Designing an antibody Fv against a cation efflux protein

The target is the cation efflux protein cytoplasmic domain-containing protein from Atribacteria bacterium.

Target sequence: MGIVVSLVIFHTTYSILKVSVSTLIGEEPSEDFKAEIRKIVATTVSGDVKLHHLHSHKYGDNRELTFHIRLPADMRLEDAHRITEELEKKIKDKKNIETTIHIEPIVAKKK

Starting Fv, numbered sequentially along each chain: VH: EVKLHQSGAELVNPGASVKISCKAPGYTSTFYYVEWVKQRPGHGLEWIGEIIVVVGYTNYNEKFKDKATFTADTSSNTAYMQLSSLTSDDSAVYYCAKAGFLYWGQGTTVTVSS VL: DIELTQSPSSMYASLGERVTITCKASQDIDDWFNWFQQKPGKSPKTLIYHTSILNDGVPSRFSGSGSGQDYSLIISSLEFEDMGIYYCLQHESDDYTFGGGTKLELK

Predicted starting complex, target first:
């Protein structure tokens, strides 16, 4: 009796953890959705920021979006932050989705 | 639809300078990237470089580093490209573009007299 | 610099034909790739960005594909208004490069 109950508990715990990890990893959005987001970004900052690694995941009752952009390595941190804030605001306004943006540097040419 | 408006055609003497404007009406973004492109008669497109209008950050194609200078006026949403020490090789149509080339200006023809 | 080799440099095609224009990069450009159309006396018009995404107002007969170094623009059924010069662009590097162009003419 105790052995069977213990095995059921372990199986249930494993199943819950598996689902929880899957939820936290995030999901690959549709190509149509990615295209919509790329267009919003392109029109918002009016530049080529090379949006990539676009993922969505549920966070409680909300959906959250994450992606990467590339900005010049010698850009002031304040300016890079303002760009991400403008993008996050525009995506919130147009899609009602909270967004987290990861910045990657573009190394300036040395000549 | 956002349209870019460029300054009018220029006829200039060799050795002179010219300044081309590119204006985006009604745009309020914190940052504009404006791309500049050259097209000589009967030739393809060449990328000159880009500017982030709000902060004045510039990135030049090495070929044009000593030829072109980008500036901007954020209060008027206007970007400028100055071409210096003009020669006949600089006779071309010059375009501005923004939003990763999604929107293009109408072009500015520069003719360097010989 | 990343070189783009665009093929063919010119071609003739009949109305209703399927047209394919190719562009090969000298190195992997990770899908940062655009296609443009230019008609005589006009500015370039963006057809495709990020390899395969149609720009607003572009007819669905246009499509783009590719990865790595090899990219294609396809017109599924050629129309008269599609005549002009087509250019590819890579913007993976911080020095953007255009292809040499493809002139598309009516047969």
């Amino acid at each position: 009796m105790g052995i069977v109950v213990s095995l059921v508990i372990f199986h249930t715990t494993y199943s819950i953890l598996k689902v929880s990890v899957s939820t936290l990893i995030g999901e690959e959005p549709s190509e149509d959705f990615k295209a919509e987001i790329r267009k919003i970004v392109a029109t918002t900052v009016s530049g080529d920021v090379k949006l990539h690694h676009l993922h969505s995941h549920k966070y409680g009752d909300n959906r959250e979006l994450t992606f990467h952009i590339r900005l010049p390595a010698d850009m002031r941190l304040e300016d890079a932050h303002r760009i991400t804030e403008e993008l996050e605001k525009k995506i919130k306004d147009k899609k009602n989705i909270e967004t987290t943006i990861h910045i990657e540097p573009i190394v300036a040419k040395k000549k | 639809e956002v349209k870019l408006h460029q300054s009018g055609a220029e006829l200039v003497n060799p050795g002179a300078s010219v300044k081309i404007s590119c204006k985006a009406p009604g745009y309020t973004s914190t940052f504009y990237y404006v791309e500049w492109v050259k097209q000589r008669p009967g030739h393809g497109l060449e990328w000159i470089g880009e500017i982030i209008v709000v902060v004045g950050y510039t990135n030049y194609n090495e070929k044009f580093k000593d030829k072109a200078t980008f500036t901007a006026d954020t209060s008027s949403n206007t970007a400028y490209m100055q071409l210096s020490s003009l020669t006949s090789d600089d006779s071309a149509v010059y375009y501005c573009a923004k939003a990763g080339f999604l929107y293009w200006g109408q072009g500015t023809t520069v003719t360097v007299s010989s | 610099d990343i070189e783009l080799t665009q093929s063919p440099s010119s071609m003739y095609a009949s109305l209703g034909e399927r047209v394919t224009i190719t562009c090969k990069a000298s190195q992997d450009i990770d899908d940062w790739f655009n296609w443009f159309q230019q008609k005589p006396g006009k500015s370039p018009k963006t057809l495709i960005y990020h390899t395969s995404i149609l720009n607003d107002g572009v007819p669905s007969r246009f499509s783009g594909s590719g990865s790595g170094q090899d990219y294609s623009l396809i017109i599924s059924s050629l129309e008269f208004e599609d005549m002009g010069i087509y250019y590819c662009l890579q913007h993976e590097s911080d020095d953007y490069t255009f292809g040499g162009g493809t002139k598309l003419e009516l047969k």

All structures and binding changes here are computer predictions, not laboratory measurements.

1. VL Trp32 rests against target Lys50, Leu51 and His52. What happens when VL W32L shrinks it? Prediction: affinity holds about steady, and the starting design remains the template. VL Leu32 reaches only Lys50, which suggests that a smaller hydrophobic side chain suffices here.

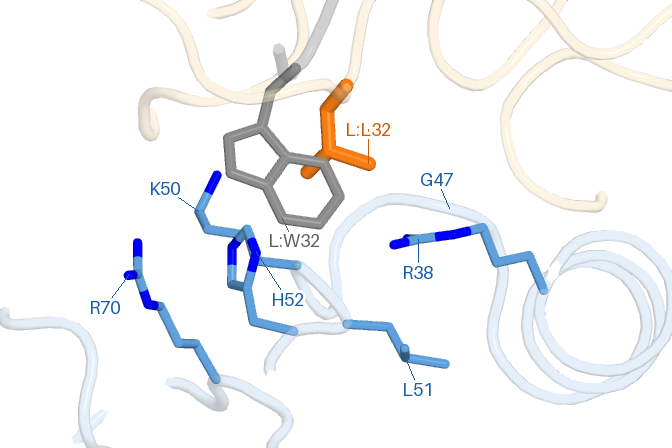
VL W32L near target Lys50, Leu51 and His52, with the old side chain gray, the new one orange and the target blue. In every panel, a dashed line is a polar contact in that particular model; only those that persist from model to model count as bonds in the text.

2. VH Ile52 only grazes target Met75. Does moving its branch point with VH I52L matter? Prediction: binding is essentially unchanged, as is the template. VH Leu52 also just brushes Met75, and new contacts elsewhere, including VH Val55 against that methionine, bring no evident benefit.

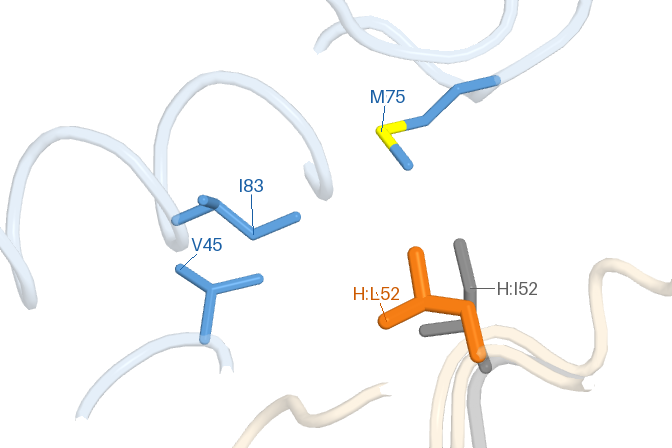
VH I52L near target Val45, Met75 and Ile83.

3. VH Phe31 lies against target Arg82 and Ile83, while VH Gly100 skims Gly47 and Asp48. What do VH F31I and G100K do together? Prediction: affinity decreases, and neither mutation is kept. The modelled complex is too uncertain for its contacts to explain why. Losing the ring or crowding a lysine into a glycine's space could each contribute.

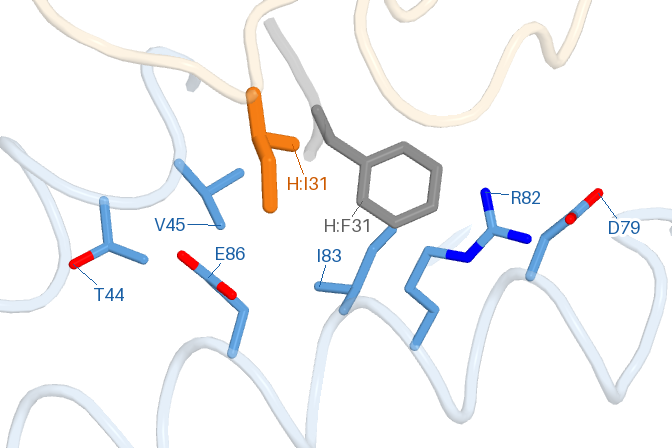
VH F31I near target Arg82 and Ile83.

4. VH Thr30 makes only glancing contact with target Arg82 and Glu86. How does the more hydrophobic VH T30I fare? Prediction: the mutation is expected to boost binding, and this variant becomes the template. VH Ile30 leans on Glu86 and forms a backbone hydrogen bond with target Thr44, while VH Phe31 gains one with target Ser46. VH Ser29 and Ala99 lose theirs, so the benefit may come from a better-seated CDR-H1 loop.

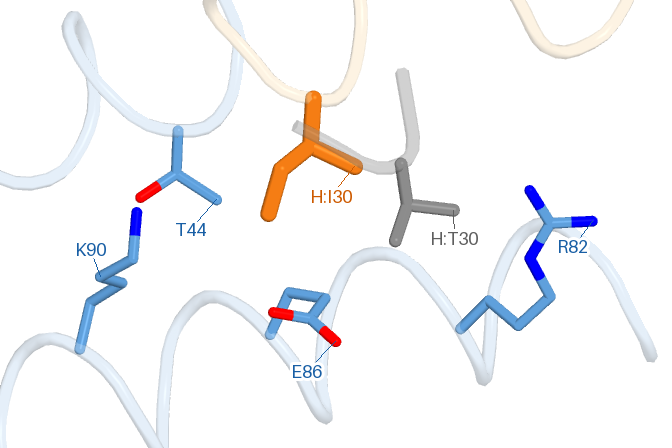
VH T30I near target Thr44, Arg82 and Glu86.

5. VH Tyr33 covers target loop residues Val45, Ser46, Gly47 and Val49, sharing a backbone hydrogen bond with Ser46. What follows from VH Y33Q? Prediction: affinity increases, and the mutation joins the template. VH Gln33 keeps the Ser46 bond, touches Gly47 and hydrogen-bonds to the target Asp48 backbone. The Fv shifts, bringing VH Ile30 against target Asp79, Arg82 and Ile83. A slender amide probably suits this loop's exposed backbone better than a bulky ring.

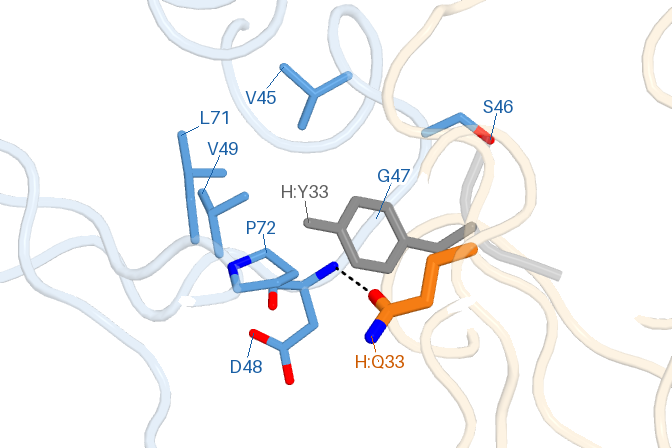
VH Y33Q beside the target loop from Val45 to Val49.

6. VH Tyr57 sits on target Pro72, and VL Ser93 has no lasting target contact. What if VH Y57R and VL S93D put charges at both? Prediction: the pair diminishes binding and is dropped. VH Arg57 stays on Pro72 and forms a salt bridge with target Asp74, while VL Asp93 pairs with target Arg70. However, VH Ile30 leaves target Asp79 and Arg82. The bridges may not repay the lost packing and the cost of stripping water from charges.

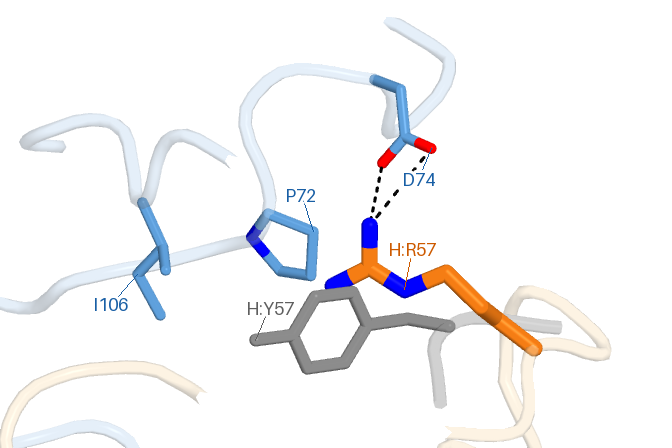
VH Y57R near target Pro72, Asp74 and Ile106.

7. VH Tyr27 hydrogen-bonds to the target backbone at Thr43, Thr44 and Ser46. How much does removing its hydroxyl with VH Y27F matter? Prediction: affinity stays about level, and the template keeps tyrosine. VH Phe27 has no persistent target contact, so those bonds apparently add little, perhaps because water can replace them.

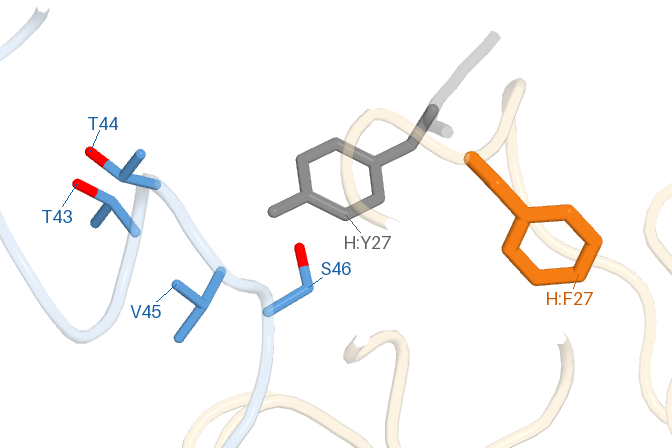
VH Y27F near target Thr43, Thr44 and Ser46.

8. VH Ile52 now touches target Pro72. What does a ring do here, in VH I52F? Prediction: affinity decreases, so isoleucine stays. VH Phe52 still meets Pro72, but VH Asn59 loses its hydrogen bond to target Lys109. Since leucine is tolerated in variant 2, the extra bulk may be disturbing its neighbours.

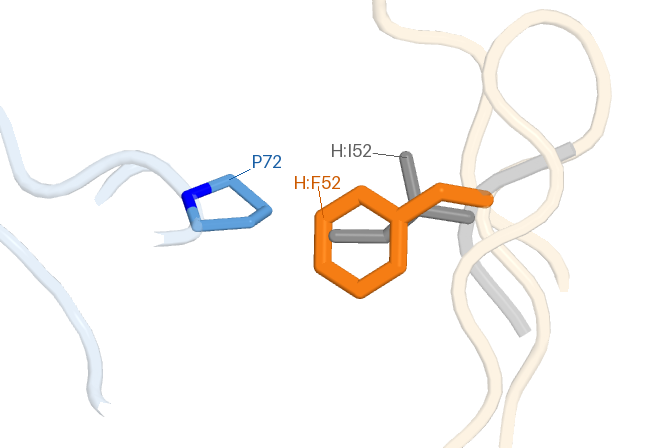
VH I52F beside target Pro72.

9. VL Asp94 lies against target Lys109. What comes of removing its charge with VL D94A? Prediction: binding is much the same, and the template stands. VL Ala94 only brushes target Ile106, Val107 and Lys109, suggesting that this aspartate contributes little.

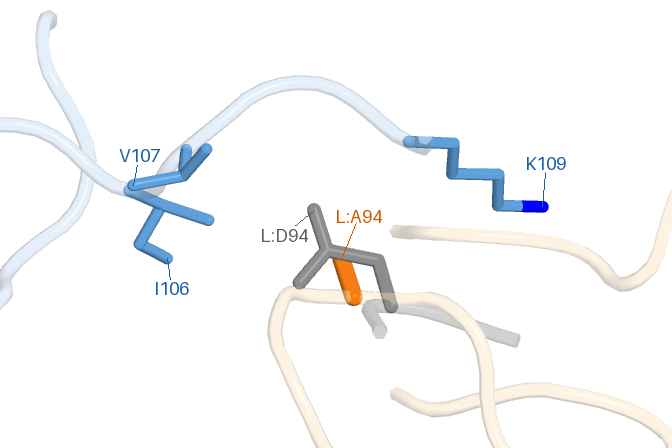
VL D94A near target Ile106, Val107 and Lys109.

10. In CDR-H3, VH Ala99 contacts target Ser46, and VH Gly100 hardly reaches Gly47 and Asp48. How do VH A99N and G100A fare together? Prediction: they boost binding, and both enter the template. VH Asn99 hydrogen-bonds to the backbone of target Ala42 and Val45 and pairs its own backbone with that of Ser46. VH Ala100 settles on Asp48. The Fv shifts, with VH Tyr32 gaining target contacts as VH Phe31 loses some. A closer match to the loop is a plausible cause, though neither mutation can be credited alone.

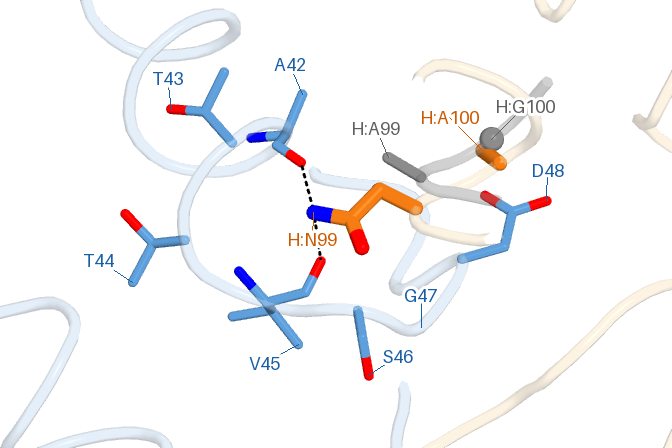
VH A99N and G100A along target Ala42 to Asp48.

11. VH Ala100 now rests on target Asp48. What happens when VH A100F enlarges it? Prediction: affinity decreases, and alanine is retained. VH Phe100 still touches Asp48 and adds a backbone hydrogen bond with target Ser46, but VH Tyr32 loses its packing against target Ser46, Gly47 and Leu71. Accommodating the ring seems to disrupt the fit nearby.

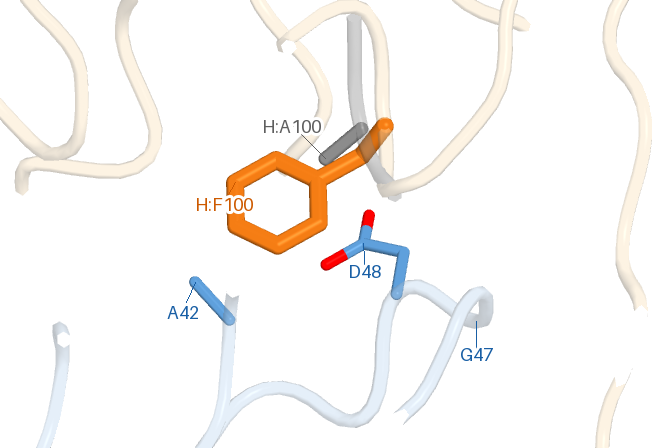
VH A100F near target Ala42, Gly47 and Asp48.

12. VH Tyr57 now hydrogen-bonds to target Asp74 and touches Ala108 and Lys111. What does VH Y57R do alone? Prediction: affinity is about unchanged, and tyrosine stays. VH Arg57 contacts Ala108 and forms a salt bridge with Asp74, while the bridge between VL Asp95 and target Lys109 disappears. Gain and loss may cancel.

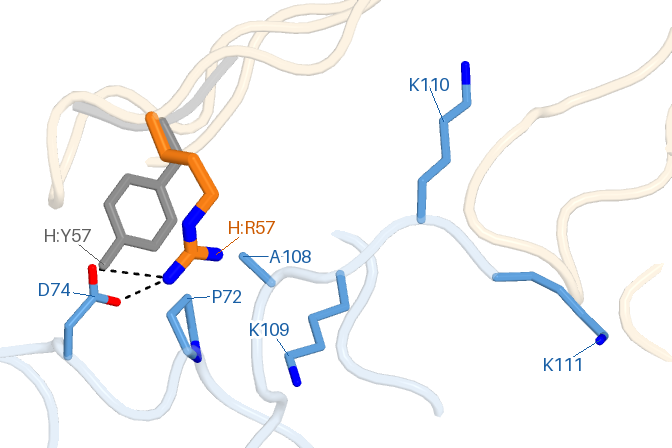
VH Y57R near target Asp74, Ala108 and Lys111.

13. VL Trp32 lies against target Lys50 and Leu51. How does an acid fare beside that lysine, in VL W32E? Prediction: the mutation diminishes binding and is discarded. VL Glu32 touches Lys50 but sits close to target Asp48, and VH Tyr32 loses packing. Because leucine is tolerated in variant 1, charge repulsion is a likelier cause than the missing ring.

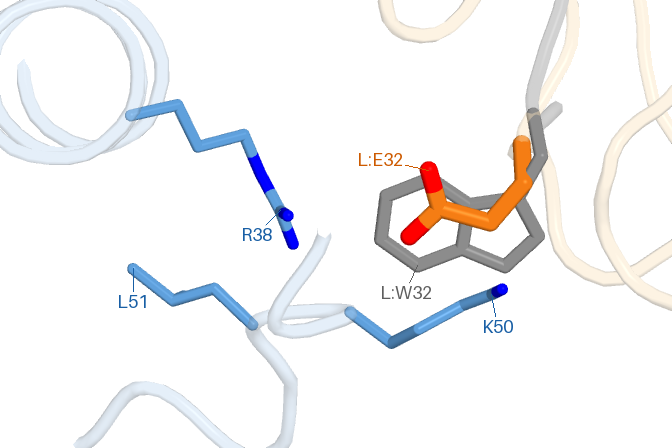
VL W32E near target Arg38, Lys50 and Leu51.

14. VH Tyr103 grazes target Thr43, while VH Tyr57 engages Asp74, Ala108 and Lys111. What results from combining VH Y57R with VH Y103P? Prediction: affinity decreases, leaving the template as it is. VH Arg57 again pairs with Asp74, VH Pro103 makes no stable target contact, and VH Asn99 loses its backbone bond with target Ser46 while gaining a bond to Gly47. Comparison with variant 12 points to the proline, which may distort the base of CDR-H3.

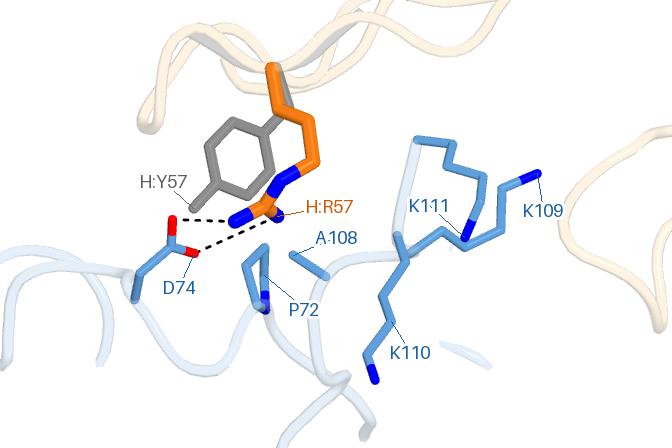
VH Y57R near target Pro72, Asp74 and Ala108.

15. VH Leu102 nestles against target Ala42. What is the effect of the larger side chain in VH L102F? Prediction: it diminishes binding, so leucine remains. VH Phe102 contacts target Thr43 instead, and VH Tyr32 again loses packing as VH Phe31 moves onto the target loop. The ring probably unsettles the arrangement reached in variant 10.

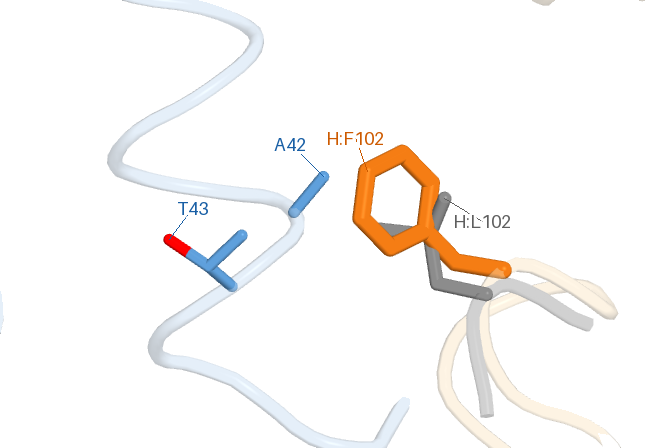
VH L102F near target Ala42 and Thr43.

The best design is variant 10, which carries VH T30I, Y33Q, A99N and G100A and is predicted to bind far better than the start.

Final sequences: VH: EVKLHQSGAELVNPGASVKISCKAPGYTSIFYQVEWVKQRPGHGLEWIGEIIVVVGYTNYNEKFKDKATFTADTSSNTAYMQLSSLTSDDSAVYYCAKNAFLYWGQGTTVTVSS VL: DIELTQSPSSMYASLGERVTITCKASQDIDDWFNWFQQKPGKSPKTLIYHTSILNDGVPSRFSGSGSGQDYSLIISSLEFEDMGIYYCLQHESDDYTFGGGTKLELK

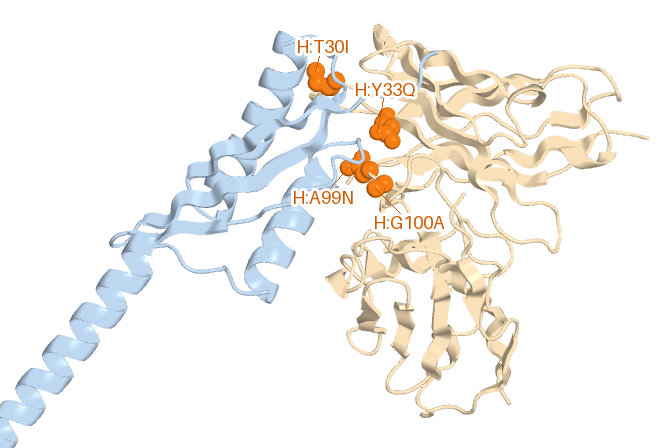
The final complex, with the target pale blue, the Fv pale orange and the mutated side chains as orange spheres.

The predictions favor a binder that grips the target from Ala42 to Asp48, largely through the target's backbone. Amides at VH 33 and 99 supply hydrogen bonds, alongside a small residue at VH 100 and leucine at VH 102. Hydrophobic packing supports this grip, with VH Ile30 on the target helix at Asp79, Arg82 and Ile83, and VH Tyr32 reaching from Ser46 to Leu71 and Met75. An aliphatic residue suits VH 52 and a hydrophobic one suits VL 32. In the final model, VL His91 and Tyr96 also hydrogen-bond to target Asp48, and VL Asp56 and Asp95 pair with target Lys39 and Lys109, though no variant tests these positions.

The predictions disfavor phenylalanine at VH 52, 100 or 102, an acid at VL 32 and, probably, proline at VH 103. The added salt bridges bring no predicted gain, so a new contact is best weighed against what it displaces elsewhere.